# Substitutions in an antibody Fv designed against a HicB family antitoxin

The target is a bacterial HicB family antitoxin from a type II toxin-antitoxin system: MSEYPFELHSLSEEDGGGYLITFPDFSECISDGETPEEAIRNGMDALRETIAALESTGFSVPKPGIA

The starting Fv has a heavy chain (HC) and a light chain (LC), each numbered sequentially: VH: QVQLPESGPRLVKPSETLSLTCSVSGESISNSGYYWTWIRQHPGKGLEWIGNIHYSGSTNYSPSLKTRLTISIDTSKNQFYLRLNSATAADTAVYYCAREWLVRSDEGPFSAGLGVWGQGTTVTVSS VL: DIVMTQSPLSLPVTPGEPASISCRSSQSVVNDLGVNLLDWYLQKPGQSPQLLIYLNFLQASGVPDRFSGSGSGTYFTLKISRVEAEDVGVYYCMQSLNGTSTFGQGTKVEIK

A model of the two together, with the target as the first chain:
Amino acid sequence: MSEYPFELHSLSEEDGGGYLITFPDFSECISDGETPEEAIRNGMDALRETIAALESTGFSVPKPGIA
Amino acid sequence: QVQLPESGPRLVKPSETLSLTCSVSGESISNSGYYWTWIRQHPGKGLEWIGNIHYSGSTNYSPSLKTRLTISIDTSKNQFYLRLNSATAADTAVYYCAREWLVRSDEGPFSAGLGVWGQGTTVTVSS
Amino acid sequence: DIVMTQSPLSLPVTPGEPASISCRSSQSVVNDLGVNLLDWYLQKPGQSPQLLIYLNFLQASGVPDRFSGSGSGTYFTLKISRVEAEDVGVYYCMQSLNGTSTFGQGTKVEIK
Repeated sequence: MSEYPFELHSLSEEDGGGYLITFPDFSECISDGETPEEAIRNGMDALRETIAALESTGFSVPKPGIA
Repeated sequence: QVQLPESGPRLVKPSETLSLTCSVSGESISNSGYYWTWIRQHPGKGLEWIGNIHYSGSTNYSPSLKTRLTISIDTSKNQFYLRLNSATAADTAVYYCAREWLVRSDEGPFSAGLGVWGQGTTVTVSS
Repeated sequence: DIVMTQSPLSLPVTPGEPASISCRSSQSVVNDLGVNLLDWYLQKPGQSPQLLIYLNFLQASGVPDRFSGSGSGTYFTLKISRVEAEDVGVYYCMQSLNGTSTFGQGTKVEIK
């Protein structure tokens, strides 16, 4: 798995609570969880699936922008 | 790809300033997602964290070394530096530089570890 | 300062068997988001240290699946499910709460 940076945010109760993980190098790779650890695990799964989808359709995978 | 060679004098006299350079190659040091970190290891001993610097100039120092310690950065040379004043024999060690990942968050950035390390340079402080 | 205490300090191992190293902190290393700011490193003989596990449970790039981390708060464990000869070296935990870091004293793993 590549060394893609991620960001972690808490969600307000108005937004349903929990935690959001995003990957700045991918505009559509996000995930969430009820705990920070769950959000991070779900995010790593989503990242892996996003990369696999790009590769299977012949699109280039973004390089890590922050590394 | 990314390399962090350490350089500087290998022998320092007591009471003088220990000065080291870490030259970052393979990427720009001007990156908001990293801290640039110094670590040392005394002969036959474990690792000791010294401090770090963000490319903006913000620093964090080990409390035990804070009064003698300056870490600085020169983004135009892609380098960061260690200065430890008033050296003693207790400062004899292998010195490493490393790149520390930062996770951005609503509560500010936090460390995700030291993912890239230099090869280390030995500094001896003796009369 | 947050003191990190590892156990055991010396760990003789037999290849193919599991191994476990513990790390205890003098205070919680959980940040305001609930993330454990605890990492594990391996320093193989004659080499620079390398990151194995970060944020308690995430494997660093290129680290085999036999390495895993667990724990929370003040007590953490690194497990090697099946030790290999290449796993010898000194293992360190490190906390990074509040902008400064401290290492544990190290656990030396050797083939017995």

All structures and binding outcomes are computational predictions, and none has been measured.

## LC F57Q

LC F57, in CDR-L2, packs against the target's helical residues E37, I40 and R41. Per the model, LC F57Q probably enhances recognition of the target, and it is carried forward. The glutamine retains contact with target E37 and hydrogen-bonds to R41. The pose also shifts, giving HC N31, Y34 and W101 hydrogen bonds to the target backbone, so the benefit may not be local.

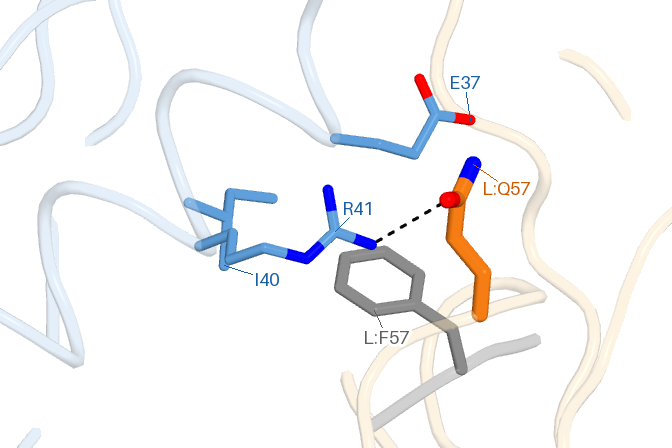
LC F57Q beside target E37, I40 and R41, with the old side chain gray, the new one orange and target residues blue. In every panel, a dashed line is a polar contact in that particular model; the text follows the consensus of the predictions, so the two can differ.

## HC V103W

HC V103, in CDR-H3, rests on the target's strand residue F6. Per the model, HC V103W probably lowers affinity sharply, and it is dropped. No reliable complex emerges, perhaps because these surroundings cannot accommodate the large indole ring.

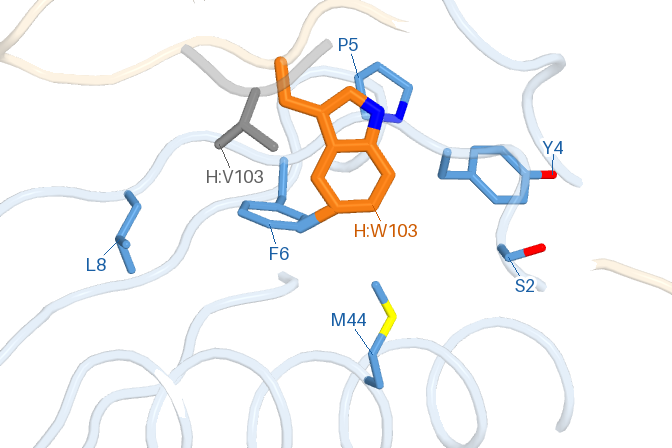
HC V103W with target Y4, P5, F6, L8 and M44.

## HC Y34F, W101L and V103W

HC Y34, in CDR-H1, hydrogen-bonds to the backbone of target E3. In CDR-H3, HC W101 contacts target E3, Y4, F6 and M44, and HC V103 contacts F6. Once all three substitutions are introduced, the Fv becomes a weaker predicted binder, so none is kept.

HC F34 meets target P5 and P64, HC L101 meets E3 and P5, and HC W103 spans F6 and L8. This packing may not repay the lost backbone hydrogen bonds and the broken salt bridge between HC R99 and target E3.

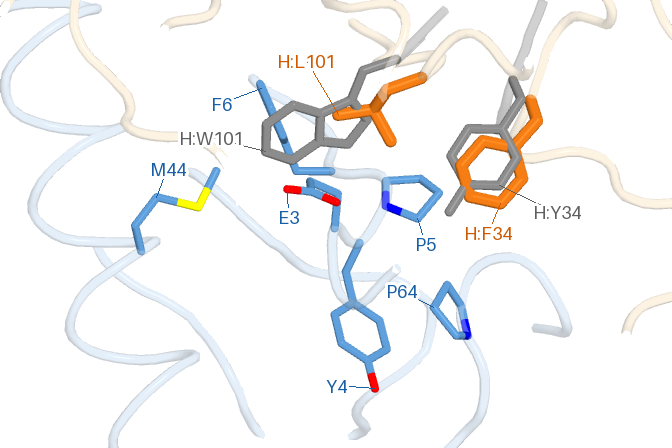
HC W101L and Y34F with target E3, Y4, P5, F6, M44 and P64.

## LC Q57F and A60D

LC Q57 contacts target E37 and R41, while nearby LC A60 has no consistent partner. With LC Q57F and A60D installed, the Fv is expected to be an inferior binder, and both are discarded. The phenylalanine regains target I40, but the backbone hydrogen bonds that accompanied glutamine disappear. LC D60 may also be repelled by target E3, although the reversion alone could explain the decline.

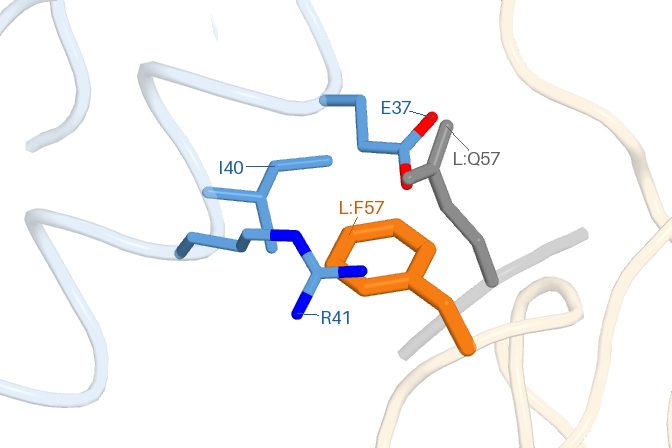
LC Q57F with target E37, I40 and R41.

## HC G33S and D106G

HC G33, in CDR-H1, grazes target P5, and HC D106, in CDR-H3, packs against and hydrogen-bonds to target H9. Given HC G33S and D106G, predicted binding goes down steeply, and the mutant is rejected. It has no dependable pose. Crowding at HC 33 and loss of the histidine contact are both plausible causes.

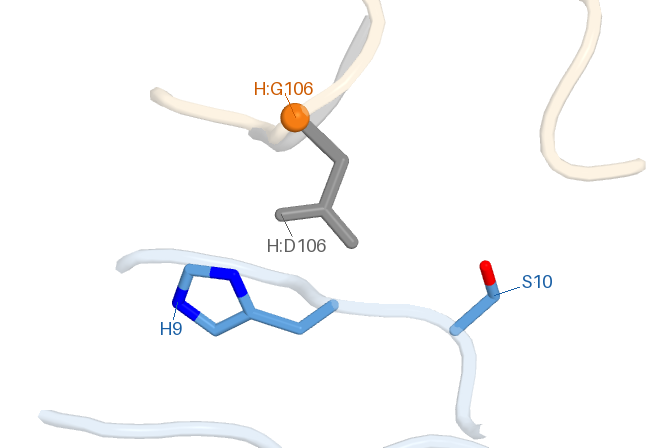
HC D106G with target H9 and S10.

## HC W101L and LC Q57F

HC W101 covers target E3, Y4, F6 and M44 and hydrogen-bonds to the Y4 backbone, while LC Q57 hydrogen-bonds to target R41. Predicted binding rises with HC W101L and LC Q57F, making this the best design so far.

The leucine contacts target P5, LC F57 returns to E37, I40 and R41, and HC Y34 gains packing on P5 and P64. This mutant differs from the start only by HC W101L, which isolates leucine's benefit. The smaller side chain may let its neighbors settle closer.

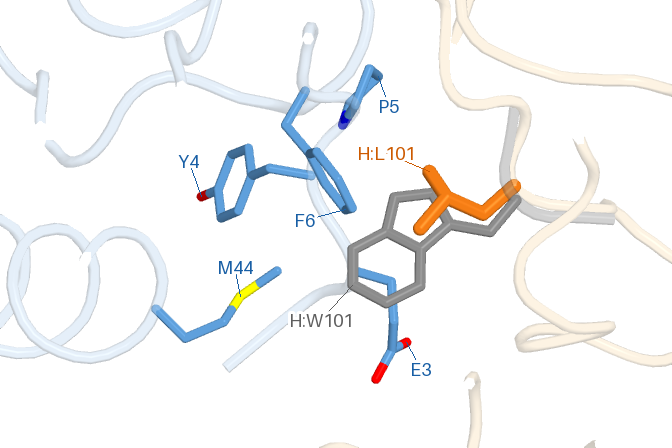
HC W101L with target E3, Y4, P5, F6 and M44.

## HC Y34V and V103I

HC Y34 bonds to the target's E3 backbone and lies against P5 and P64, while HC V103 touches target F6. Per the model, HC Y34V with V103I probably impairs recognition severely, and neither is retained. Isoleucine preserves the F6 contact, but HC V34 has no lasting partner. Losing an aromatic ring against the prolines is the likelier cause.

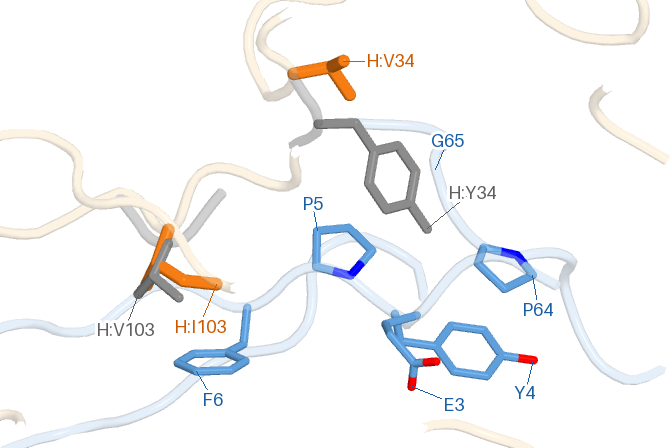
HC Y34V and V103I with target E3, P5, F6 and P64.

## HC Y34F, V103W and F110Y

HC Y34 and V103 have those same contacts, and HC F110, in CDR-H3, has no regular contact with the target. Per the model, HC Y34F, V103W and F110Y together probably boost affinity, and all are carried forward.

HC F34 keeps target P64, HC W103 covers F6 and L8, and HC Y110 remains unengaged. HC N31 and R104 regain backbone hydrogen bonds. This design differs from the earlier mutant combining HC Y34F, W101L and V103W only by LC F57 and HC Y110, so the value of those substitutions evidently depends on context.

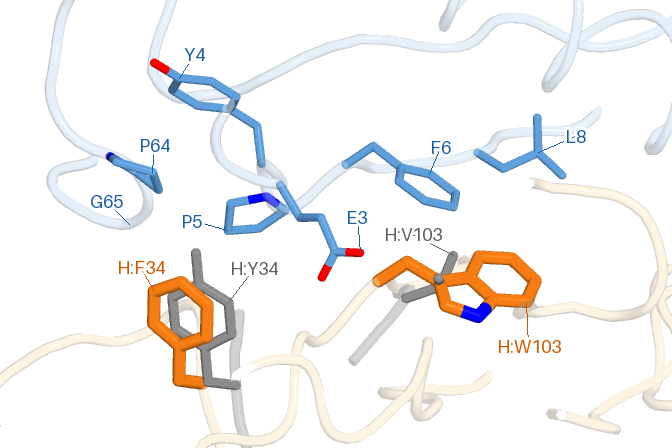
HC Y34F and V103W with target E3, P5, F6, L8 and P64.

## HC L101S and LC S61D

HC L101 now packs against target E3, Y4 and P5, and LC S61, in CDR-L2, contacts target M1. Once HC L101S and LC S61D are introduced, the modelled Fv binds neither more tightly nor more weakly, and the best design so far stands. HC S101 only brushes the target, while LC D61 adds hydrogen bonds to S2 but approaches the like-charged E3. Gains and losses may cancel.

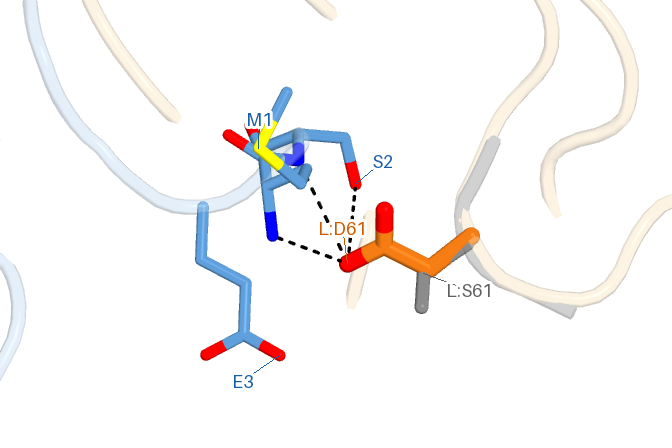
LC S61D with target M1, S2 and E3.

## HC L101P, HC L102I and LC L33F

HC L101 contacts target E3, Y4 and P5, and HC L102 skims P5 and F6. LC L33, in CDR-L1, contacts target L8 and P36. With HC L101P, HC L102I and LC L33F installed, the Fv is predicted to be an inferior binder, and the mutant is set aside.

LC F33 reaches target L8, H9 and Y19, but both new HC residues disengage. The pose moves, and HC N31 loses target P64 and G65. Proline may distort CDR-H3, though its effect is not isolated.

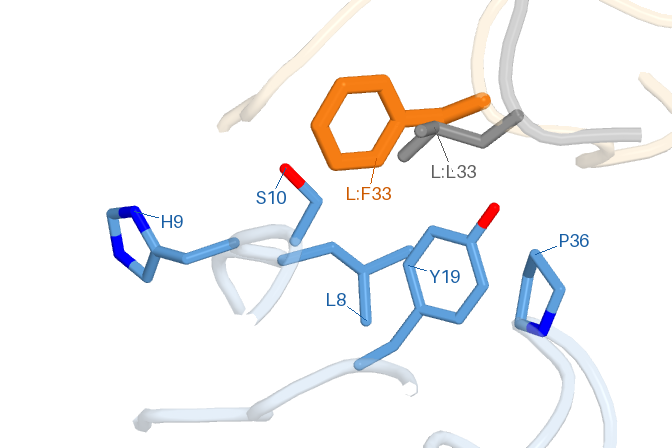
LC L33F with target L8, H9, Y19 and P36.

## HC F34Y and L101F

HC F34 rests on target P64, and HC L101 on E3, Y4 and P5. With HC F34Y and L101F, computed binding goes down, so neither is adopted. The tyrosine trades P64 packing for a hydrogen bond to the E3 backbone, while HC F101 keeps leucine's partners. The proline contact may be worth more than that bond.

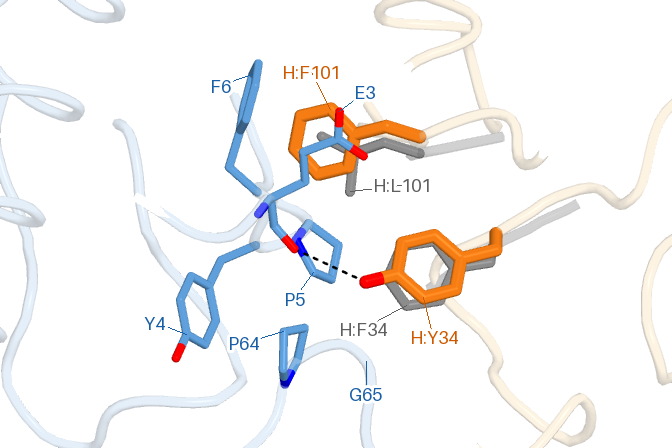
HC L101F and F34Y with target E3, Y4, P5 and P64.

## HC S30F and R104Y

HC S30, in CDR-H1, makes no persistent contact. HC R104, in CDR-H3, packs against target E7 and pairs backbone to backbone with F6 and L8. Predicted binding rises with HC S30F and R104Y, and both are kept.

HC Y104 preserves the backbone pairing but leaves E7, HC F30 has no stable partner, and HC R99 recovers its salt bridge to target E3. Tyrosine's preference for strands may help, but the contacts do not clearly explain the gain.

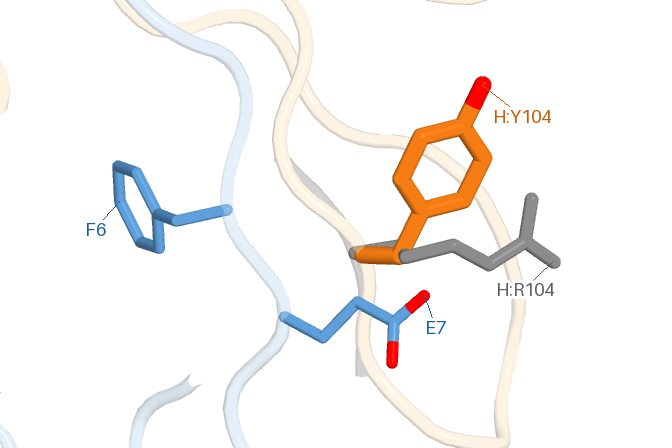
HC R104Y with target F6 and E7.

## HC G33I, LC L55A and LC L58R

HC G33 lightly touches target P5 and G65. In CDR-L2, LC L55 grazes target F6 and I40, and LC L58 packs against I40 and M44. Per the model, HC G33I, LC L55A and LC L58R probably impair recognition greatly, and all are dropped. No credible pose results. Isoleucine may crowd the glycine site, alanine removes nonpolar surface, and arginine brings charge to a hydrophobic patch, so any could be responsible.

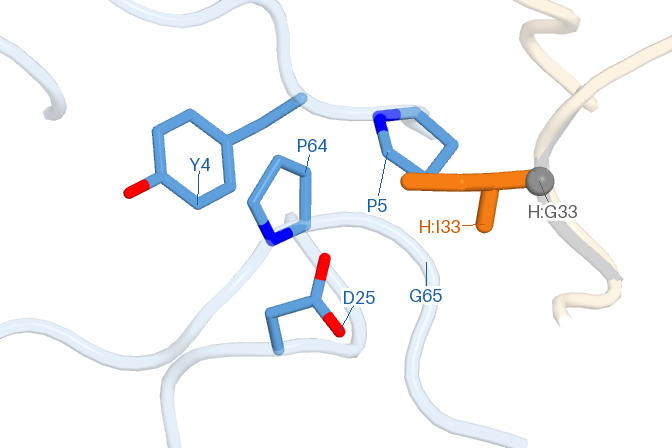
HC G33I, laid onto the earlier design's pose, with target P5, P64 and G65.

## HC L101F and LC L33D

HC L101 contacts target E3, Y4 and P5, and LC L33 contacts target L8. Per the model, HC L101F with LC L33D probably lowers affinity substantially, and the pair is rejected. HC F101 keeps the same partners, whereas LC D33 only skims L8, Y19 and P36. A carboxylate likely suits this nonpolar surface poorly, although HC L101F may contribute, since both mutants carrying it decline.

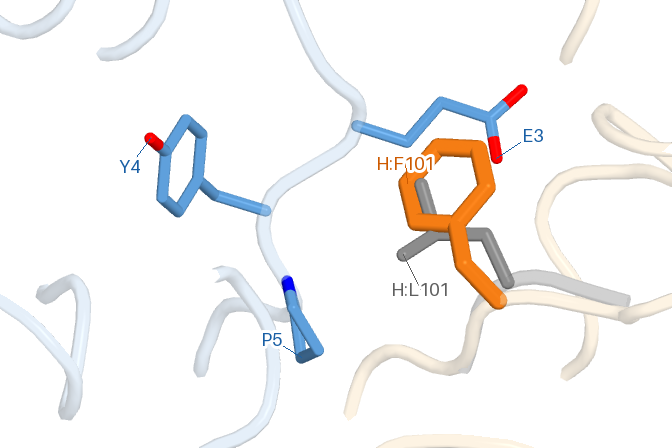
HC L101F with target E3, Y4 and P5.

## HC L101W and LC F57L

HC L101 lies against target E3, Y4 and P5, and LC F57 against E37, I40 and R41. Once HC L101W and LC F57L are introduced, predicted binding is about as tight as before, and the best design so far is unchanged. The tryptophan gives up P5 but reaches F6 and M44 and bonds to the Y4 backbone. LC L57 keeps phenylalanine's partners, suggesting that a ring is not essential there.

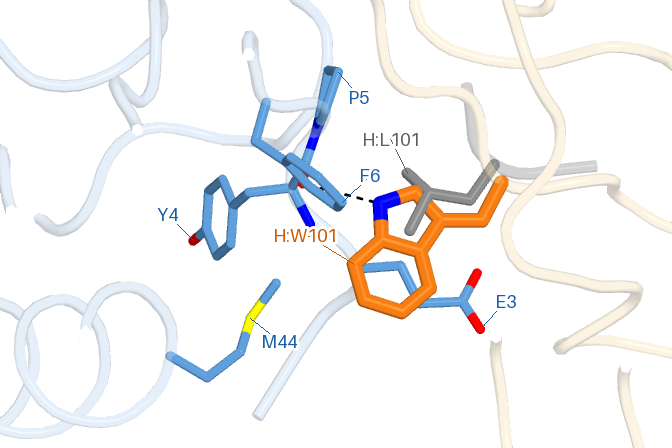
HC L101W with target E3, Y4, P5, F6 and M44.

## What the predictions favor

The best design overall carries HC S30F, Y34F, W101L, V103W, R104Y and F110Y with the original LC. It has a confidently modelled interface and is predicted to bind far better than the start.

Its sequence is: VH: QVQLPESGPRLVKPSETLSLTCSVSGESIFNSGFYWTWIRQHPGKGLEWIGNIHYSGSTNYSPSLKTRLTISIDTSKNQFYLRLNSATAADTAVYYCARELLWYSDEGPYSAGLGVWGQGTTVTVSS VL: DIVMTQSPLSLPVTPGEPASISCRSSQSVVNDLGVNLLDWYLQKPGQSPQLLIYLNFLQASGVPDRFSGSGSGTYFTLKISRVEAEDVGVYYCMQSLNGTSTFGQGTKVEIK

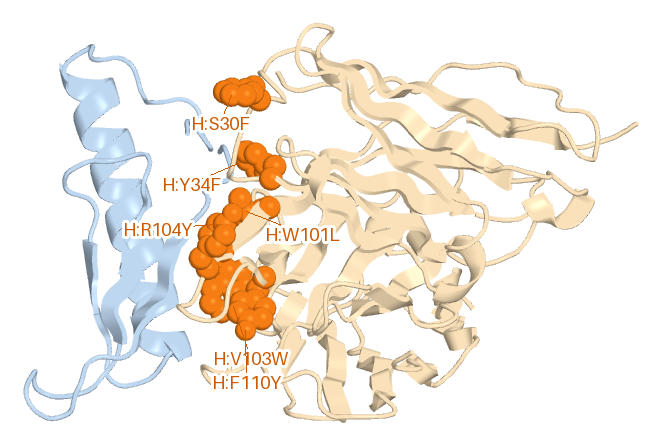
The whole final complex, with the target pale blue, the binder pale orange and side chains that differ from the start as orange spheres.

The predictions favor a CDR-H3 that runs along the target's strand. HC 104 pairs with the F6 and L8 backbone, HC W103 covers those side chains in a suitable context, and HC D106 hydrogen-bonds to H9. Leucine at HC 101 suits target E3, Y4 and P5, though other residues are tolerated in some combinations, and HC R99 complements E3's charge.

On either side, the models favor an aromatic HC 34 against target P64, with HC N31 and S32 bonding to the P64 and G65 backbone. They also favor nonpolar side chains at LC 33 against target L8, and at LC 57 and 58 against the helix bearing I40 and M44.

Substitutions to avoid, each seen only in combination, are replacing HC G33 or D106, shrinking HC 34 to valine, placing proline or phenylalanine at HC 101, and putting charge at LC 33 or 58.